# A helical minibinder on the wall of a Vibrio beta-barrel

A tyrosine near the end of the target's chain offers a binder both a ring to lean on and a hydroxyl to hydrogen-bond with. It sits among phenylalanines, leucines and a methionine on the strands of an outer membrane beta-barrel protein from Vibrio anguillarum. All structures and outcomes here come from computation, and none has been measured at the bench.

The target sequence: MLFFSLIAPFASAAPYIGLEFGAGGTNATGLHADEKAAQDELEKVGQFKLYGVKYIKDNLRSYFFYQGVASPEVKQNGLDLQNESTQFGLGLDYLHYFSGKFYGLAGVSVGYHNSEFTLSIPSDSFSMNAKDSGMMYEASLGLGYRFGNHFSMEGGYRYGFYEQKFALAEEGTITLKNPSLIYLGFGYKF

The starting binder, 93 residues in three helices: DKKKDKIEKLLDLILRMIAIFKAFFKADHHHHDDKKKEELIDEFDDLLKEFLELLKEVDRESRRKFLSFIYNNFGDLFKQVLEIIIEDIKNDN

This is the structural model for those sequences.
Amino acid sequence: MLFFSLIAPFASAAPYIGLEFGAGGTNATGLHADEKAAQDELEKVGQFKLYGVKYIKDNLRSYFFYQGVASPEVKQNGLDLQNESTQFGLGLDYLHYFSGKFYGLAGVSVGYHNSEFTLSIPSDSFSMNAKDSGMMYEASLGLGYRFGNHFSMEGGYRYGFYEQKFALAEEGTITLKNPSLIYLGFGYKF
Amino acid sequence: DKKKDKIEKLLDLILRMIAIFKAFFKADHHHHDDKKKEELIDEFDDLLKEFLELLKEVDRESRRKFLSFIYNNFGDLFKQVLEIIIEDIKNDN
Repeated sequence: MLFFSLIAPFASAAPYIGLEFGAGGTNATGLHADEKAAQDELEKVGQFKLYGVKYIKDNLRSYFFYQGVASPEVKQNGLDLQNESTQFGLGLDYLHYFSGKFYGLAGVSVGYHNSEFTLSIPSDSFSMNAKDSGMMYEASLGLGYRFGNHFSMEGGYRYGFYEQKFALAEEGTITLKNPSLIYLGFGYKF
Repeated sequence: DKKKDKIEKLLDLILRMIAIFKAFFKADHHHHDDKKKEELIDEFDDLLKEFLELLKEVDRESRRKFLSFIYNNFGDLFKQVLEIIIEDIKNDN
């Protein structure tokens, strides 16, 4: 009885919040061979991630994340292509400390993507939209650095094990798959 | 009304938070100024709250433009973060 009473205060440790920014690429298929320039731009990816973290142990943490992933707006040959994904899920990171400040991390996550693709021909006032949603999985490897008790910086590589399939009626299906990116993260402990 | 300002404000808040990290490093390593460190933590907390509130108000198109801006400027952000970390490592010696 007394033992459980002493554990409760430690279980309510202050929350840790992280922000991440990422840049990288994905693999697009379903565009015609003469649309190479559009494909190249569509394969570029920017990311923002917000996550809340709980350290289970000093070297093991779980988190809930919310992230946005998008390509730059593609304007090629009178076409305007827009791609965006809103994603959320849970992750688990293992940390290995090289020193009191410097650490490596490896993580996995599972989540759900809610994605949208828009094809427009502005000169004809034509637009069509496709959505896709489903399970997503990610793995990451990174390095981190602690600044005192409140701040951290992290950087690493993330690979996505998922596809986004957009059925565009008579235009066919565009698939984006297996995004990979470099990320920078900033951690703050309340 | 020009609301590209939301994207510029988000970027400004990110850059200001990065600057707080750099200032905290200096206060911690060069002078051990605990009062300054507390001021920086408070300022960061305020900036983070403002950022999160603004992020809730961003519509889909503004969010996509923000993500595009991250892609286009990632190299500069990465360089700034590396400089902060390398400088801190050098001063620990």

That tyrosine is the target's Y188, and binder helix 2 lies across it and nearby F151. Helix 1 covers target L19, F21, F147 and F186. Helix 3 runs from the target's acidic E84 and E116, over F48, F21 and L184, to Y145 and K101. Every swap is in the binder.

## The margins and the aromatic strands

The first design, L11F/D28E/K37M, is predicted to strengthen binding. Binder positions 11 and 37 have no steady contact before or after. D28 has none either, but the longer E28 hydrogen-bonds to the backbone of target G148. That extra reach may explain the gain, though the swaps are not tested separately. All three carry forward.

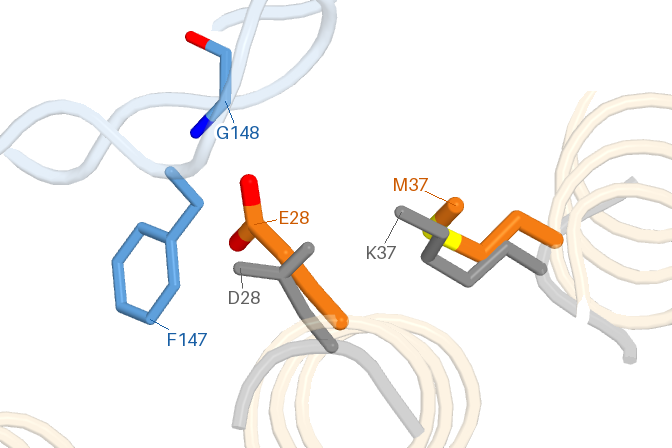
D28E and K37M near target F147 and G148, with old side chains gray, new ones orange and target residues blue. Each close-up shows one of several predicted models, with close polar atoms joined by dashes; a bond that most other predictions lack is treated as absent in the text.

E28W/L55Y/S68M is less likely to bind, by the model, than the best design so far. W28 rests on target G148 but gives up the hydrogen bond. Y55 keeps target F48 and trades F4 for Y66, while M68 lies against target S71 and P72. Binder I18 also leaves target F186. The added bulk seems not to repay these losses, and the swaps are dropped.

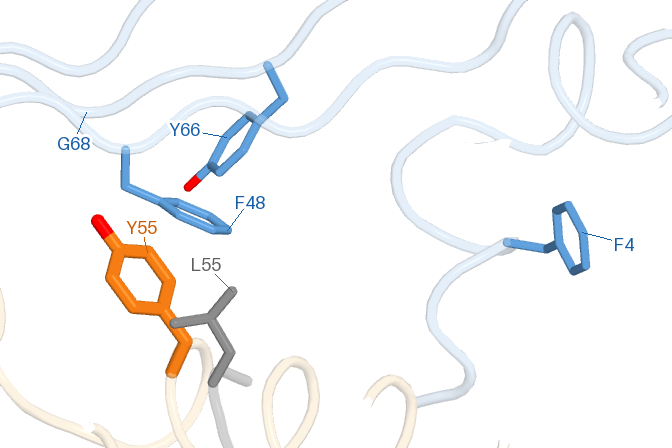
L55Y with target F4, F48, Y66 and G68.

With I41V/V81A, predicted binding improves. V41 still meets target H150 and F151, as the isoleucine did. A81 retains target L184 but lets go of M153 and F186. Elsewhere, binder F24 reaches target G148 and binder L52 reaches target I7. Smaller side chains perhaps let the helices settle differently on the barrel. Both are kept.

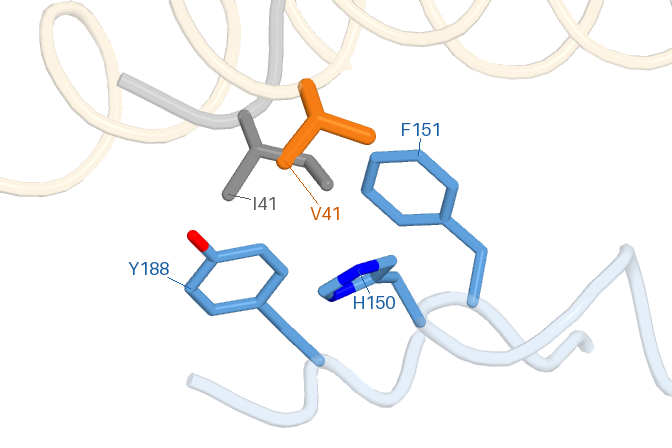
I41V with target H150, F151 and Y188.

## Helix 3 at the acidic patch

R60K/I70T is predicted to weaken binding. K60 preserves the arginine's salt bridges to target E84 and E116. T70, however, touches only target F21, where isoleucine spanned F21 and F48. A short, polar side chain between two aromatic rings is the likelier culprit, although the lysine may contribute. Neither stays.

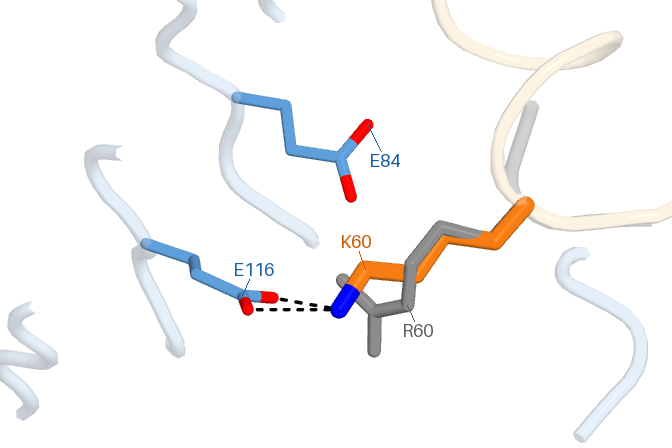
R60K with target E84 and E116.

The model finds V58T/R63M helpful. M63 keeps the arginine's contact with target F3 but loses its salt bridge to E84 and hydrogen bond to T86. In the binder's loop, T58 leaves target F4 and just grazes M1. Binder R64 switches its salt bridge from target E84 to E73, and binder V41 gains target Y188. Methionine plausibly suits the neighbouring phenylalanine better than a charged group does, so a salt bridge need not be worth preserving. The pair joins the best design so far.

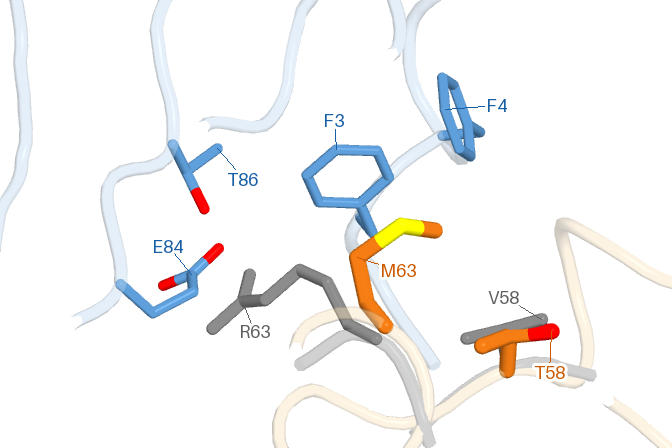
R63M and V58T with target F3, F4, E84 and T86.

## The hydrophobic face of the barrel

I7V/V41A/I70T lowers predicted binding. Binder position 7 has no steady contact either way. V41 sat against target H150, F151 and Y188, whereas A41 only brushes Y188, and binder L48 loses that tyrosine too. T70 again falls short of target F48. Thinner cover on these rings probably accounts for the decline, and the design is set aside.

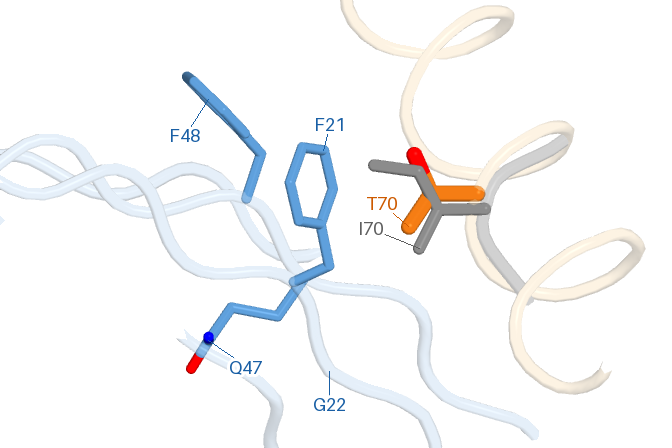
I70T with target F21, G22, Q47 and F48.

V41A/F69S is predicted to be harmful. Binder position 69 makes no steady contact as either residue. A41 touches target H150, and its backbone hydrogen-bonds to Y188, but it loses F151. Binder D45 and L48 both lose their hold on target Y188. Alanine looks too small at 41, though removing F69 could also disturb the binder's own fold. The valine and phenylalanine remain.

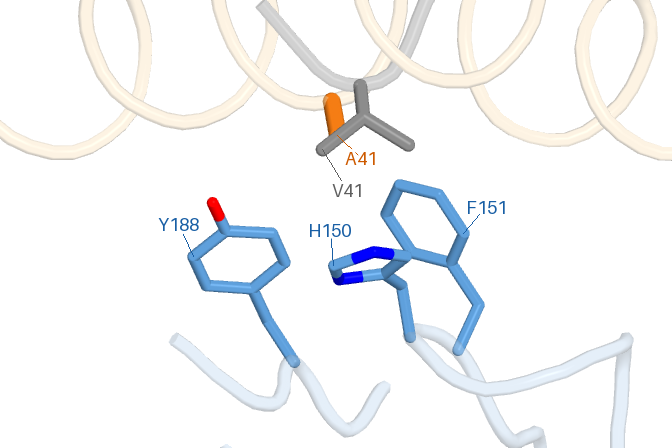
V41A with target H150, F151 and Y188.

R60K/M63R/Y71K is far less likely to bind, according to the model. K60 keeps its salt bridge to target E116 but loses the one to E84, along with a hydrogen bond to the backbone of N114. R63 pairs with target E84 and leaves F3. K71 meets the same target residues as the tyrosine, A23, K44 and V45, but puts a positive charge beside a lysine and two nonpolar side chains. That mismatch may add to the cost of undoing M63. None is retained.

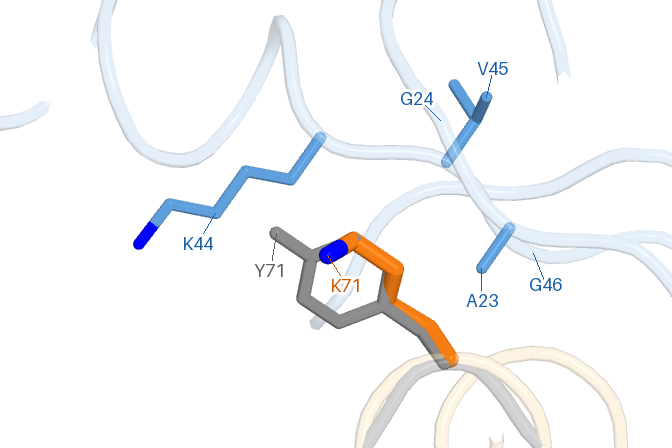
Y71K with target A23, G24, K44, V45 and G46.

Predicted binding falls sharply with F24S/F44L/F74L. S24 keeps target F151 but loses F147. L44 still meets target F151 and Y188, yet binder D45 and L48 come off that tyrosine. Binder F74 lay across target F21, G22, A23, I182, Y183 and L184, and the leucine no longer reaches Y183 or L184. Glycine and alanine leave a low spot on the strands that a broad ring probably fills better. The blame cannot be divided, and all three phenylalanines stay.

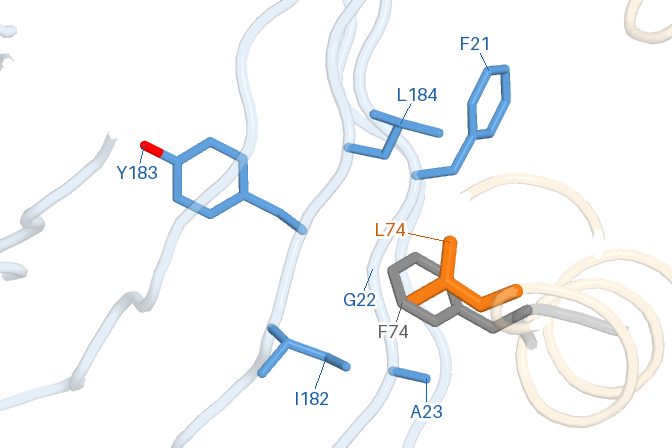
F74L with target F21, G22, A23, I182, Y183 and L184.

F44L/L55H/A81E is predicted to weaken binding greatly. The model cannot place this binder with confidence, so there are no new contacts to read. Beforehand, binder F44 rested on target F151 and Y188, L55 on target F48, and A81 on target L184. A carboxylate against that leucine would be costly to bury, and histidine is a polar substitute at 55, but these are only suspicions. The design is discarded.

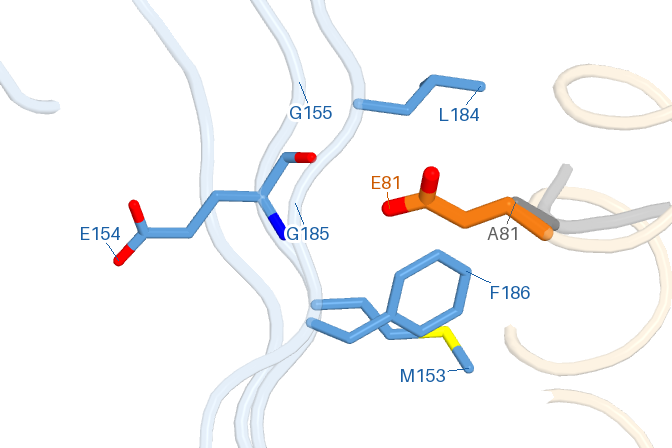
A81E with target M153, E154, G155, L184, G185 and F186.

## Along helices 1 and 2

I18L/F25S is more likely to bind, by the model. L18 keeps target F186 and adds M153, while S25 still touches target F147 despite losing the ring. Binder I14 gains target F186, D45 leans on target Y188, and L77 meets target L184. Leucine's different branching may fit better, or losing the bulk at 25 may let the helix settle. Both swaps are adopted.

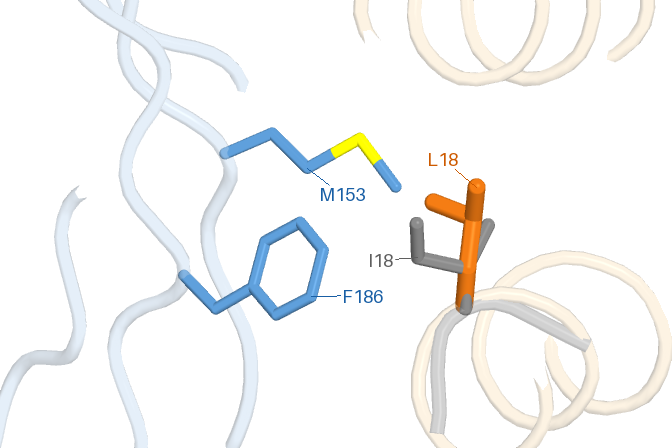
I18L with target M153 and F186.

D5E/I14T leaves predicted binding about the same. Binder position 5 has no steady contact in either form. T14 holds target F21 but loses F186, which suggests that this contact adds little. The best design so far stands.

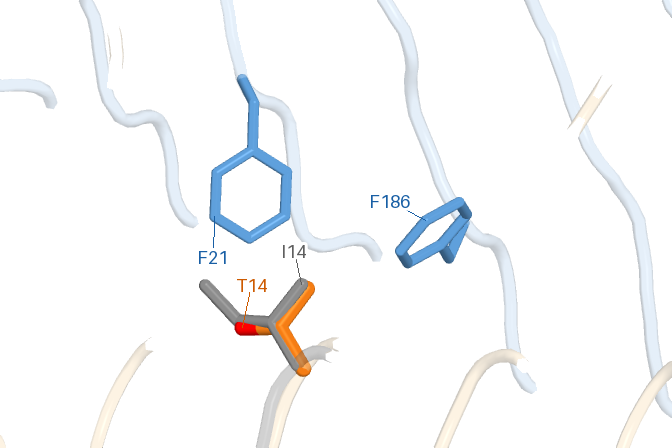
I14T with target F21 and F186.

I14T/D34E is predicted to be harmless, though no help. T14 again keeps target F21 and gives up F186, and binder position 34 stays clear of the target. Position 14 thus appears to tolerate threonine, but neither swap is taken up.

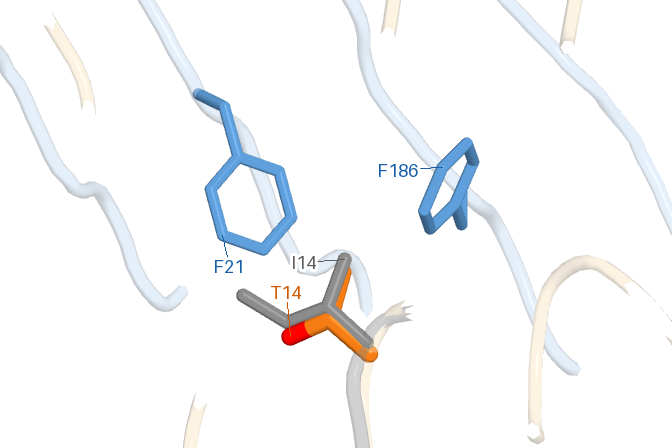
I14T beside target F21 and F186.

The model sees little difference with F24V/I84V. V24 loses target G148 but still touches both F147 and F151, which the earlier serine did not. Binder V84 meets target F147 and M153 just as isoleucine did. A smaller hydrophobic side chain seems enough at either place, and the design is not carried forward.

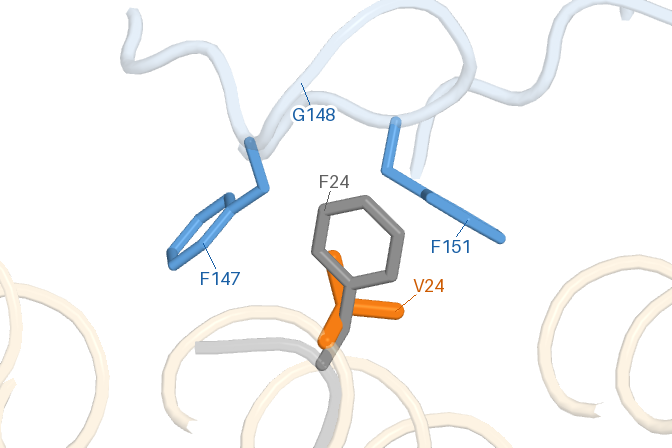
F24V with target F147, G148 and F151.

D45E/S68A has no appreciable effect on predicted binding. E45 keeps the aspartate's hydrogen bond and packing with target Y188, although binder L48 slips off the ring. A68 sits on target P72 as serine did, so the hydroxyl appears dispensable. These swaps are left out.

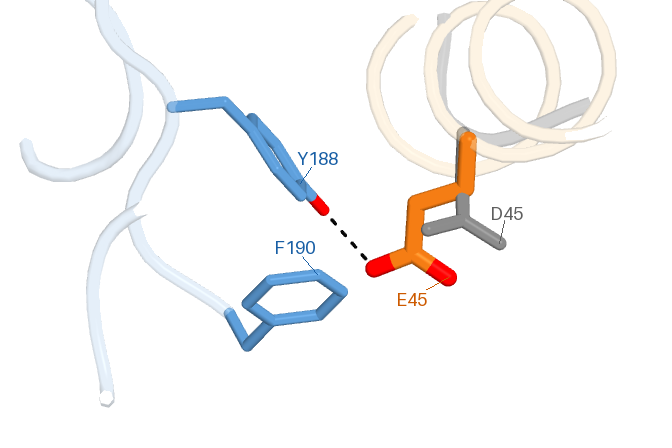
D45E with target Y188 and F190.

## What this target wants

The overall best design carries L11F/I18L/F25S/D28E/K37M/I41V/V58T/R63M/V81A. It is predicted to bind far better than the start, and its modelled interface is confident.

Its sequence: DKKKDKIEKLFDLILRMLAIFKAFSKAEHHHHDDKKMEELVDEFDDLLKEFLELLKETDRESMRKFLSFIYNNFGDLFKQALEIIIEDIKNDN

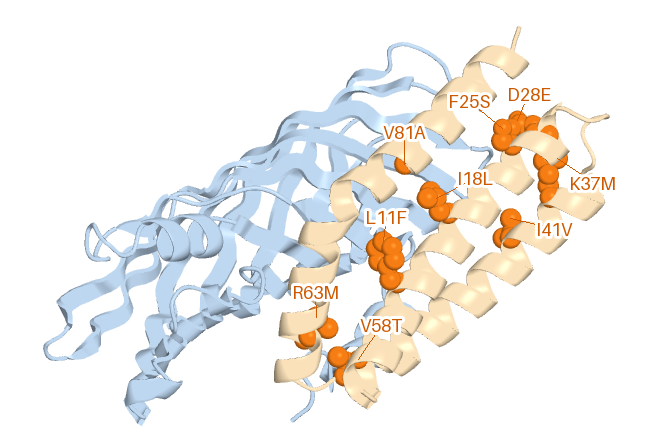
The final complex, with the target pale blue, the binder pale orange and side chains that differ from the start as orange spheres.

Because the swaps come in groups, preferences at single positions are inferences. The predictions favor a mostly hydrophobic binder face fitted closely to the strands. Binder F74 covers the low spot at target G22 and A23, with Y71 alongside, and binder I70 spans target F21 and F48. Binder F21, L18, L55 and L67 extend that surface. Around target F151 and Y188, the favored set is valine at binder 41, phenylalanine at 44 and an acid at 45. Position 81 does well small and nonpolar, 24 accepts valine or phenylalanine, and 14, 25 and 68 tolerate small polar residues.

At the margins, the predictions favor binder R60 against target E84 and E116, E28 near target G148 and K101, and M63 against target F3. They argue against alanine at binder 41, threonine at 70, loss of the rings at 44, 71 and 74, extra bulk at 28, 55 and 68, and new charges on the barrel's hydrophobic wall.